The target is an ester cyclase from Actinomycetes: MTTGSTASERNRLHLDLGHKGTTLNRESALRLMEHFLAAYNEGEPKHLDHCLHPDYRHPNPAAERGIEGMRAAVRRWAASVEDLRLTLDDLVVEGDKVVARMTFSGRQVGTILGIPPSGERFSVGLIDIFLVEDGLFARHWDQMDLLGLHRQLGALPA

The starting design is a 77-residue minibinder: MPRGIIIYQNGYYTVVYRDLETGELVILTVDADNPDLKIYEDENGKYFFEVLTDEGIVIVELVYPPDFEIKDLFIFV

This is the structural model for those sequences.
């Protein structure tokens, strides 16, 4: 082990000895996603404690608020969207990354991205990429169809 | 002055406005770190997005007041 083991190899040995849930594969990725989806679908931020790393960071350095930032996001969406539904449509696991293609839907009842309440229903796609560290999501990047969201909520310029 | 919206995502602004001469919907994507980009409020309390492009200066009056801190335009899912 002292003669040039890679950090990946040493980490795998460590995990195999004491931490089955820290090895990333499709099954463990699905378990993480189950908690992530539950946070949004149940409007309950505590589910994030089971899928986000303690050192979780937002992709924007100026907005680094850790898990608390994500809890606030769950609360904000829950307050602004009635019948909120986040569904997992596709999952790809590669190395230390999880890619989740999802559908996000509901009815706008509160302000979203500065858009005044419209009462309109929406359904948009999004893709999340998660970096996994110690068996938990430590970073994530997302791309939501925000143009489509604005269109469906009647917010595009006349 | 065309009126429009801005959408921030992943380090980019997307500006959507109706071109006053052609009537076409224009969608312009700009790096949020573009040094020629300005988001500002005028003396009348109106907000504007301005950027220098290869084809000249684009100025759009924003329909919704922007939050001047980029993080507040940012929603995680």
């Amino acid at each position: 082990m002292t003669t040039g083991s890679t950090a990946s190899e040493r980490n795998r040995l460590h995990l195999d000895l004491g931490h089955k849930g820290t090895t990333l594969n499709r099954e463990s990725a699905l378990r993480l996603m189950e908690h992530f989806l539950a946070a949004y679908n149940e409007g309950e931020p505590k589910h994030l404690d089971h899928c986000l790393h303690p050192d979780y960071r937002h992709p924007n350095p100026a907005a680094e608020r850790g898990i608390e930032g994500m809890r606030a996001a769950v609360r904000r969406w829950a307050a602004s969207v009635e019948d909120l539904r986040l569904t997992l449509d596709d999952l790809v696991v590669e190395g230390d990354k999880v890619v989740a293609r999802m559908t996000f839907s509901g009815r706008q009842v509160g302000t979203i991205l500065g858009i005044p309440p419209s009462g309109e229903r929406f359904s948009v796609g999004l893709i999340d990429i998660f970096l996994v560290e110690d068996g938990l999501f430590a970073r994530h990047w997302d791309q939501m169809d925000l143009l489509g969201l604005h269109r469906q909520l009647g917010a595009l310029p006349a | 002055m065309p009126r429009g919206i801005i959408i921030y995502q992943n380090g980019y602004y997307t500006v959507v406005y109706r071109d006053l001469e052609t009537g076409e919907l224009v969608i312009l994507t700009v790096d949020a770190d573009n040094p020629d980009l300005k988001i500002y409020e005028d003396e009348n309390g109106k907000y504007f997005f301005e950027v220098l492009t290869d084809e000249g200066i684009v100025i759009v009056e924003l329909v919704y007041p922007p939050d001047f801190e980029i993080k507040d335009l940012f929603i995680f899912v």

The site includes a largely hydrophobic pocket lined by target Tyr40, Trp77, Leu86, Leu126 and Met144, which holds the binder's last residue, Val77. The binder's first strand lies along target Gln143, Leu146, Leu147 and His150, and other binder residues meet the target loops around Pro116 and Pro157. Every structure and outcome here is computed, and none comes from measurement.

Each variant is compared with the baseline, meaning the best design so far, beginning with the starting design.

## Variant 1: P65A

Q: Does P65A impair predicted binding to the target?

A: No, it improves predicted binding, and the variant becomes the baseline. Binder position 65 lies in a loop, and neither proline nor alanine keeps a steady target contact in this comparison, so the contacts do not explain the gain. Removing the proline ring frees a backbone NH and may let the loop settle more comfortably.

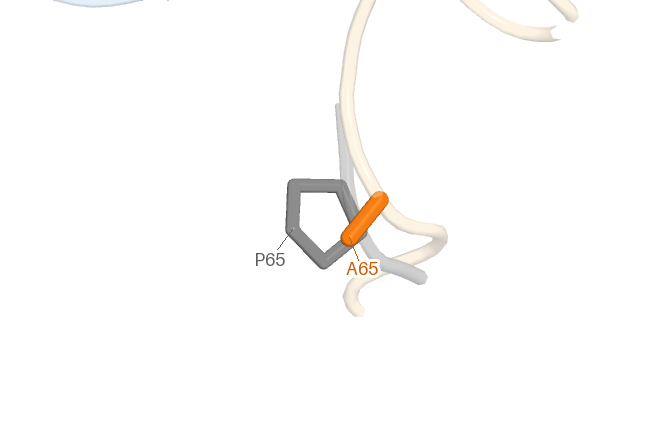
P65A, with no target residue near enough to draw; close-ups show the old side chain in gray, the new in orange and target residues in blue. In every panel, a dashed line is a polar contact in that particular model; the text counts only contacts that most of the models share.

## Variant 2: L73F

Q: Rank L73F against the baseline: which is predicted to bind more strongly?

A: Neither; they look equivalent, and the baseline stays. Leu73, in the binder's helix, rests against target Arg76, whereas phenylalanine only grazes target Asn60. Neighboring binder Phe74 also loses contact with target Arg76 and Leu113, apparently at little net cost.

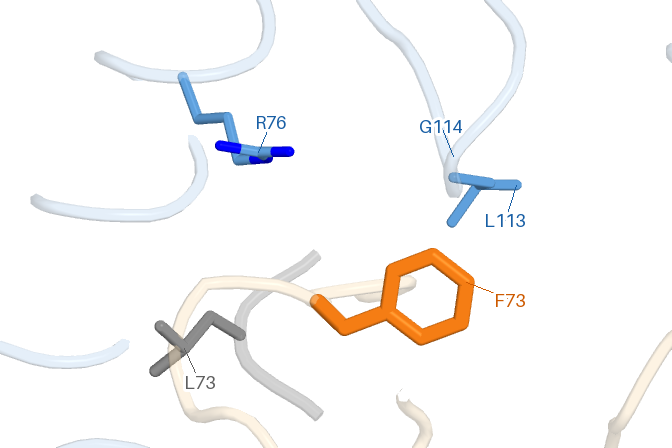
L73F beside target Arg76, Leu113 and Gly114.

## Variant 3: I7D/D72M

Q: Could you check whether I7D/D72M gives the target a stronger predicted partner than the baseline?

A: No, a far weaker one is predicted, and it is set aside. In the baseline, binder Ile7 on the first strand sits against target Leu146, Leu147 and His150, while binder Asp72 in the helix skims target Asn60, Ala62 and Ala63. The variant cannot be placed reliably, so its contacts are unknown. A charge facing the leucines is a plausible cause, but the methionine may contribute.

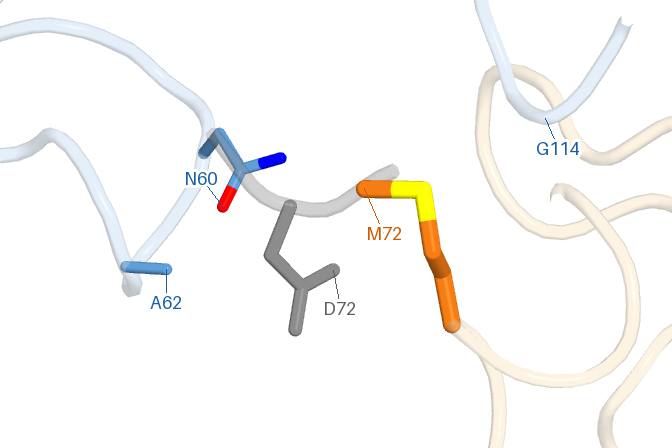
D72M, with the variant laid onto the baseline's pose, near target Asn60, Ala62 and Gly114.

## Variant 4: L25E

Q: Classify the effect of L25E on predicted affinity: enhancing, neutral or detrimental?

A: Enhancing, and L25E joins the baseline. On the binder's third strand, Leu25 leans on target Pro157; glutamate instead forms a salt bridge with target Arg151. Binder Arg3 and Val63 now meet target Pro157 as binder Val16 leaves it. Binder Tyr64 shifts from target Pro116 to Gly114, and binder Arg18 loses its hydrogen bond to the backbone of target Ala158. The new charge pair probably helps outweigh these losses.

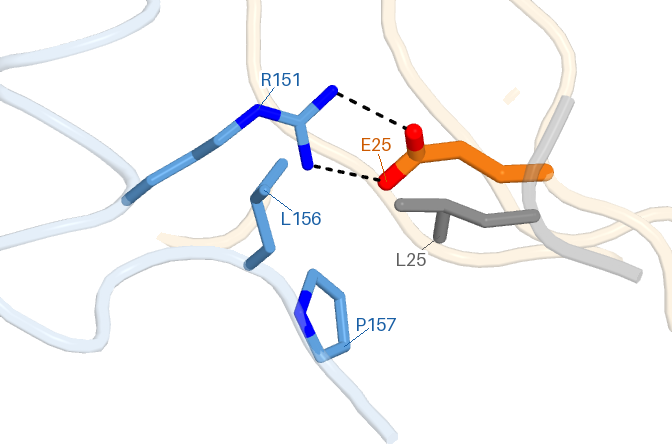
L25E with target Arg151, Leu156 and Pro157.

## Variant 5: I75V

Q: Claim: I75V is a better predicted binder than the baseline. Agree or disagree?

A: Disagree; it is about equal and is not kept. At position 75, in the binder's tail, both isoleucine and valine touch target Trp77 and Leu113. Isoleucine's extra carbon seems to add little.

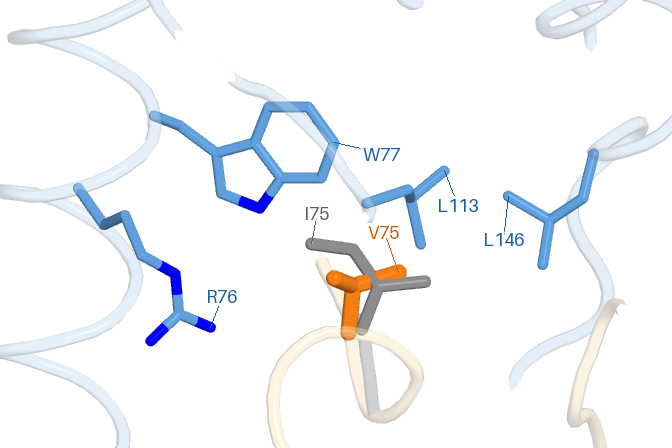
I75V among target Arg76, Trp77, Leu113 and Leu146.

## Variant 6: Y64V/I75L

Q: Does Y64V/I75L impair modelled binding?

A: No, modelled binding improves greatly, and both substitutions enter the baseline. Where binder Ile75 meets target Trp77 and Leu113, leucine reaches Ala73, Arg76, Trp77 and Ile112. In the binder loop, Tyr64 rests on target Gly114, while valine only brushes Gly114 and Pro116. Binder Tyr8 gains target Pro61, and binder Arg3 and Val16 lose target Pro157 and Leu156, respectively.

Leucine branches farther from the backbone than isoleucine or valine, which may suit this face of the target helix. Neither substitution is tested alone, however, so the credit belongs to the pair.

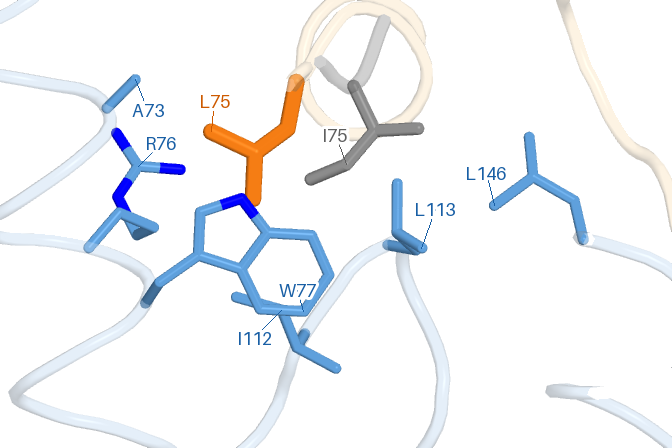
I75L with target Ala73, Arg76, Trp77, Ile112, Leu113 and Leu146.

## Variant 7: I27Q/A65W

Q: Rank I27Q/A65W against the baseline: which is expected to bind more strongly?

A: The baseline, by a wide margin, so it stays. In this baseline, binder Ala65 makes a backbone-to-backbone hydrogen bond with target Gly114 and sits against Pro116. Tryptophan touches Gly114 but keeps neither interaction, and binder Ile5 and Phe68 lose target Ala155 and Gly114, respectively. Position 27, on the binder's third strand, only grazes target Leu147 and Arg151 either way. Bulk at 65 may displace the loop, though the glutamine could also matter.

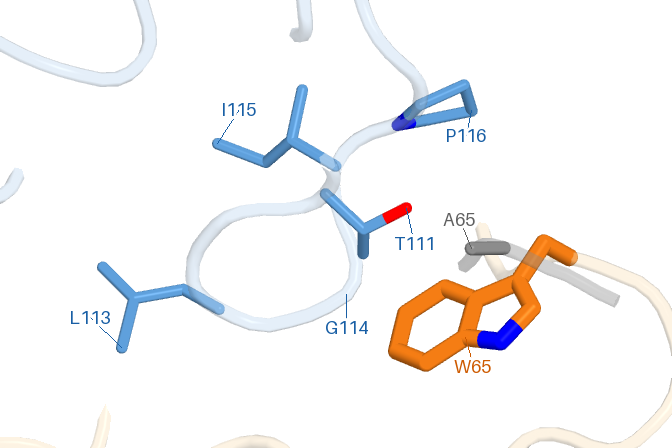
A65W beside target Thr111, Leu113, Gly114, Ile115 and Pro116.

## Variant 8: V77N

Q: Does V77N give the target a stronger partner than the baseline, as computed?

A: No, a weaker one, and valine is retained. Binder Val77 nestles among target Tyr40, Trp77, Leu86, Phe104, Leu126 and Met144, with its backbone hydrogen-bonded to His140. Asparagine replaces all this with a hydrogen bond to Tyr40. Binder Leu75 also leaves target Ala73 and Trp77, although gains elsewhere include a bond from its backbone to target Arg76. A polar amide appears poorly matched to this greasy pocket.

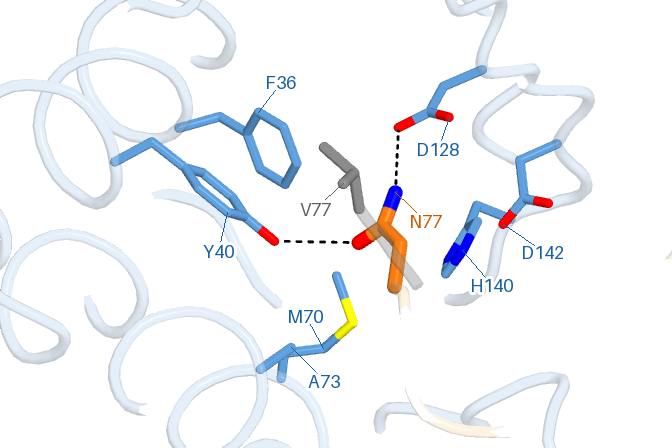
V77N among target Phe36, Tyr40, Met70, Ala73, Asp128, His140 and Asp142.

## Variant 9: V64P

Q: Is the effect of V64P on predicted affinity enhancing, neutral or detrimental?

A: Detrimental, so the baseline holds. Binder Val64 lightly touches target Gly114 and Pro116, and proline skims only Gly114. So small a change hardly explains the result. Proline may restrict the backbone next to binder Ala65.

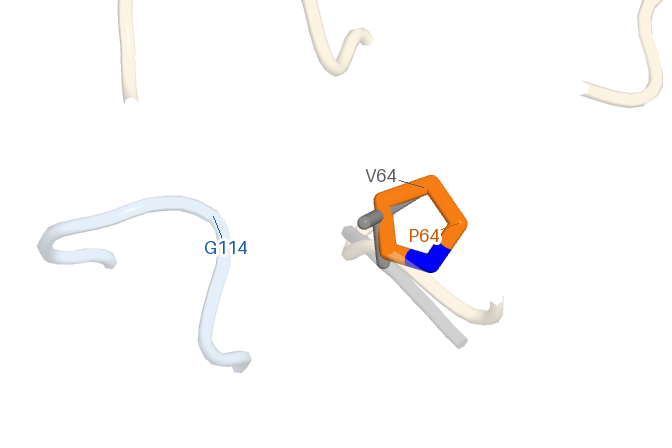
V64P near target Gly114.

## Variant 10: V16S/A65L

Q: Claim: V16S/A65L is predicted to bind better than the baseline. Agree or disagree?

A: Disagree; predicted binding is far worse, and the pair is dropped. Val16, on the binder's second strand, lies against target Leu147, while serine scarcely reaches Leu147 and Leu156. Binder Leu65 contacts target Thr111 and Pro116 but lacks alanine's backbone bond to Gly114. Binder Ile7 and Leu75 also lose target Leu147 and Ile112, respectively. Poorer hydrophobic cover, the missing bond or both could be responsible.

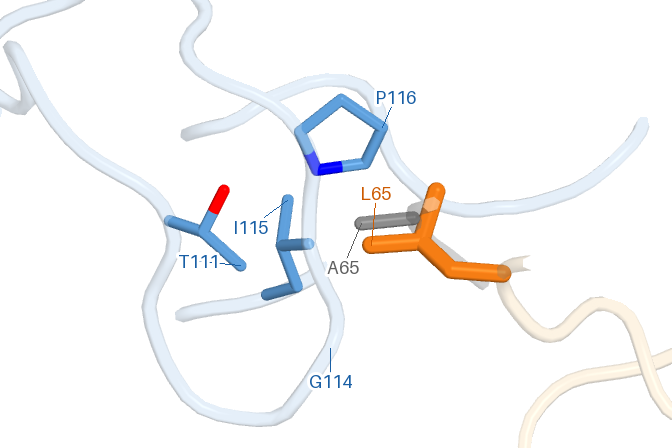
A65L with target Thr111, Gly114, Ile115 and Pro116.

## Variant 11: R3A

Q: Does R3A impair predicted binding?

A: No; it is left intact, and the baseline is unchanged. Both arginine and alanine at this binder loop position make only glancing contact with target Pro157, suggesting that the long, charged side chain contributes little.

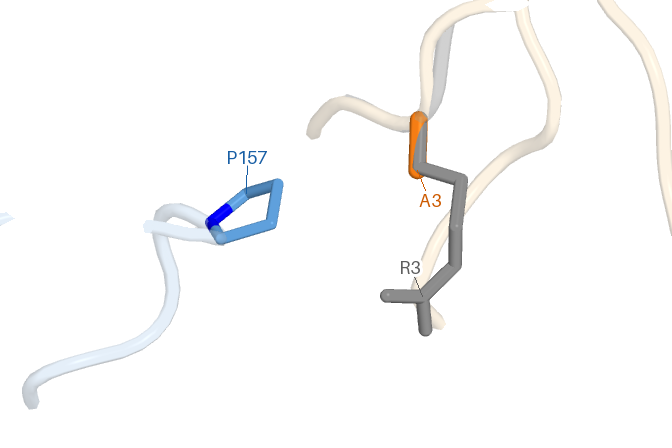
R3A near target Pro157.

## Variant 12: F76S

Q: Rank F76S against the baseline: which has the stronger modelled binding?

A: Neither; they look equivalent, and phenylalanine stays. In the binder's tail, Phe76 lies against target His58, Met70, Ala73 and His140. Serine gives up that packing but keeps the hydrogen bond from its backbone to target Trp77. Binder Leu75 gains target Leu113, and binder Tyr8 loses target Pro61. Despite its broad contact, the ring appears dispensable.

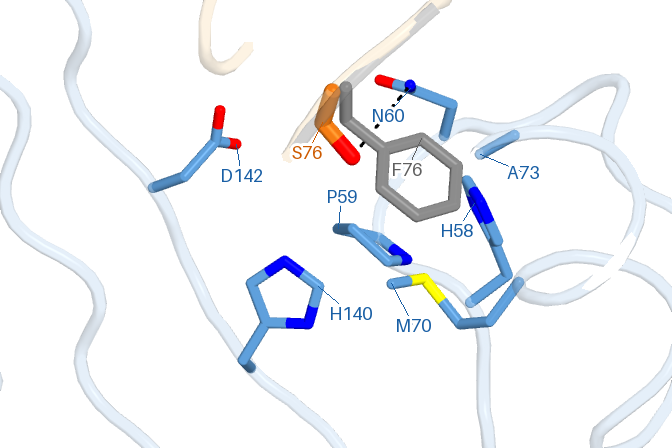
F76S among target His58, Asn60, Met70, Ala73 and His140.

## Variant 13: I5R/V64F

Q: Could you check whether I5R/V64F gives the target a stronger predicted partner?

A: No, a weaker one than the baseline, and neither substitution is kept. Ile5, on the binder's first strand, contacts target His150, Ala155 and Leu156. Arginine loses His150 but adds hydrogen bonds to the backbones of target Gly114 and Ala155. Binder Phe64, like valine, only brushes Gly114. Binder Val63 loses target Pro157, while binder Val16 and Arg18 gain target Leu156 and Ala158, respectively. The added bonds may not repay partly burying a charge, but the phenylalanine's share is unknown.

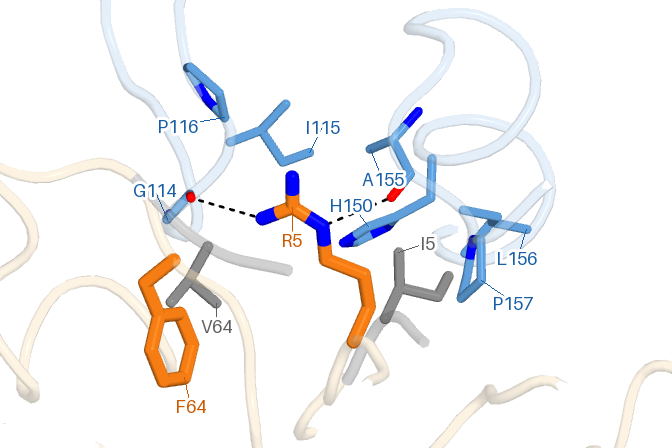
I5R/V64F with target Gly114, Pro116, His150, Ala155, Leu156 and Pro157.

## Variant 14: I7Y

Q: Classify the effect of I7Y on computed affinity: enhancing, neutral or detrimental?

A: Neutral, so the binder keeps Ile7. Tyrosine covers the same target residues: Leu146, Leu147 and His150. Taken with I7D/D72M, this suggests that the patch needs nonpolar surface but accepts different shapes.

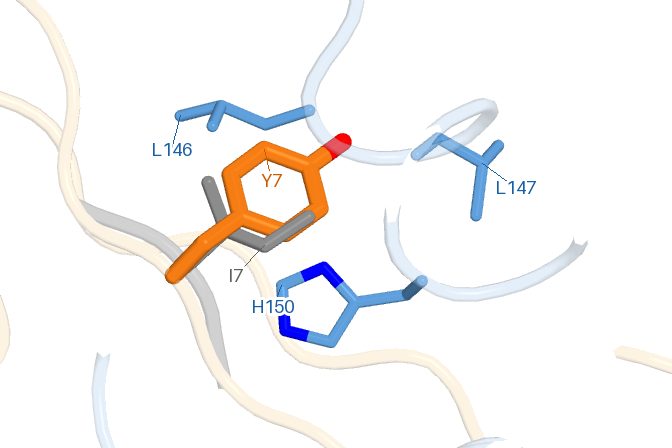
I7Y beside target Leu146, Leu147 and His150.

## Variant 15: F76P

Q: Claim: F76P is a better predicted binder than the baseline. Agree or disagree?

A: Disagree; it is about equal, and the baseline stands. Proline retains phenylalanine's contact with target His58, Met70 and Ala73, but not His140. The backbone hydrogen bond to target Trp77 survives, as it does with serine, and may matter more than the side chain.

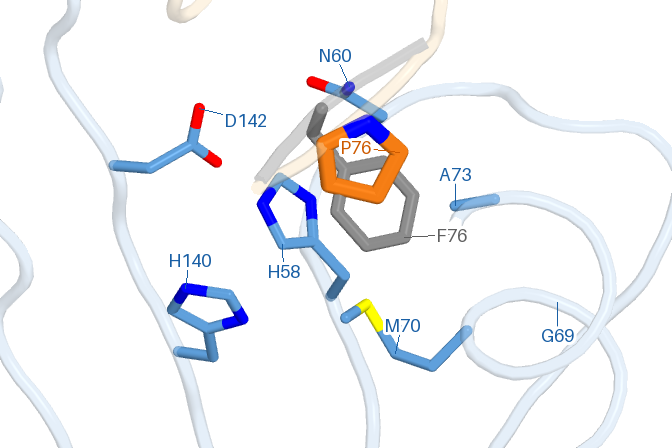
F76P among target His58, Gly69, Met70, Ala73 and His140.

## Variant 16: Q9R

Q: Does Q9R impair predicted binding?

A: Yes, severely, and glutamine is retained. Gln9, on the binder's first strand, lies against target Gln143 and Leu146 and hydrogen-bonds to the backbone of Met144. Arginine still touches Gln143 but turns to target Asp142, forming a salt bridge and a bond to its backbone. Binder Asn10 loses its own bond to that backbone, binder Ala65 its bond to target Gly114, and binder Tyr8 its contact with target Pro61. Despite gains along target Leu156 to Ala158, the longer side chain seems to disrupt a well-fitted network.

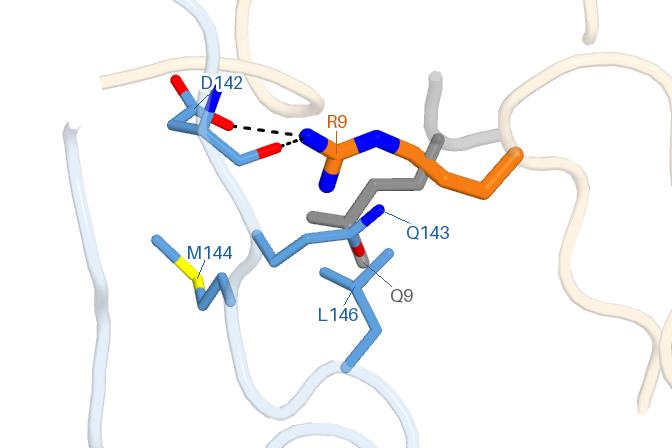
Q9R with target Asp142, Gln143, Met144 and Leu146.

## Variant 17: F74W

Q: Rank F74W against the baseline: which is predicted to bind more strongly?

A: Neither; they come out alike, and Phe74 stays in the binder's helix. Both residues bond through their backbone to target Asn60 and rest on Pro61. Tryptophan loses target Ala62 while binder Tyr8 gains Asn60, so the larger ring brings no evident advantage.

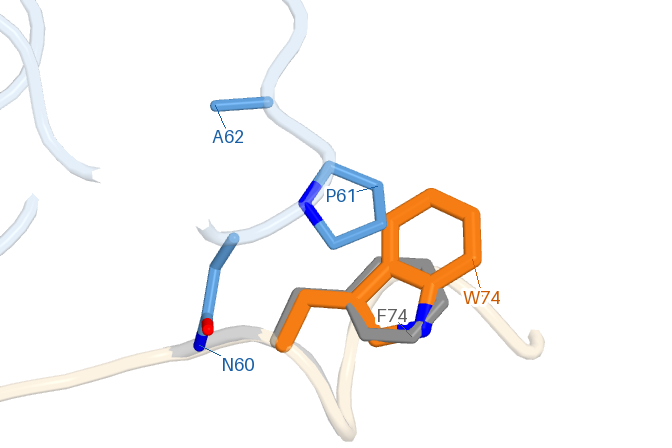
F74W beside target Asn60, Pro61 and Ala62.

## Variant 18: E41K/D54E

Q: Is E41K/D54E expected to give the target a stronger partner than the baseline?

A: No, an equivalent one, and it is not carried forward. Binder positions 41, on the fourth strand, and 54, in a loop, make no lasting target contact before or after. That is probably why even a charge reversal is tolerated.

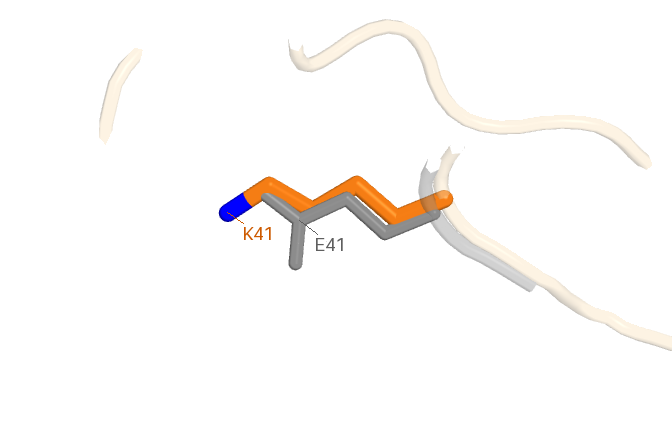
E41K, with no target residue close enough to be shown.

## What the target wants

The best design overall is variant 6, carrying L25E/Y64V/P65A/I75L: MPRGIIIYQNGYYTVVYRDLETGEEVILTVDADNPDLKIYEDENGKYFFEVLTDEGIVIVELVVAPDFEIKDLFLFV

It is predicted to bind far better than the starting design, and its interface is modelled with confidence.

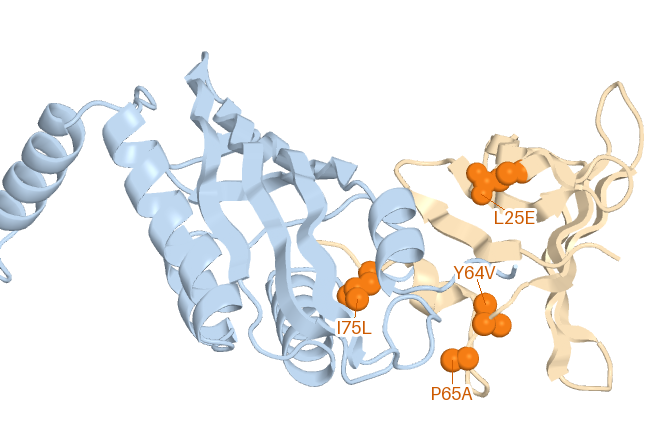
The final complex, with the target pale blue, the binder pale orange and side chains that differ from the start as orange spheres.

The predictions favor a binder tail anchored by hydrophobic side chains, with Val77 in the pocket and Leu75 against target Ala73, Arg76 and Trp77, although the benefit of Leu75 is seen only together with binder Val64. They also favor nonpolar surface at binder positions 5, 7 and 16, facing the target from Leu146 to Leu156. The evidence against polar residues there comes from paired substitutions.

The favored polar contacts are specific: binder Gln9 and Asn10 bond to the target strand at Asp142 to Met144, and binder Glu25 pairs with target Arg151. At binder position 65, small alanine fares best, probably because it lets the backbone bond to target Gly114.

In the binder, the predictions argue against asparagine at 77, arginine at 9, proline at 64 or 65 and, less certainly, bulk at 65. Positions 3, 41, 54, 73, 74 and 76 tolerate the substitutions tried, with the backbone bonds at 74 and 76 preserved. Judge any new salt bridge or hydrogen bond alongside the contacts it displaces.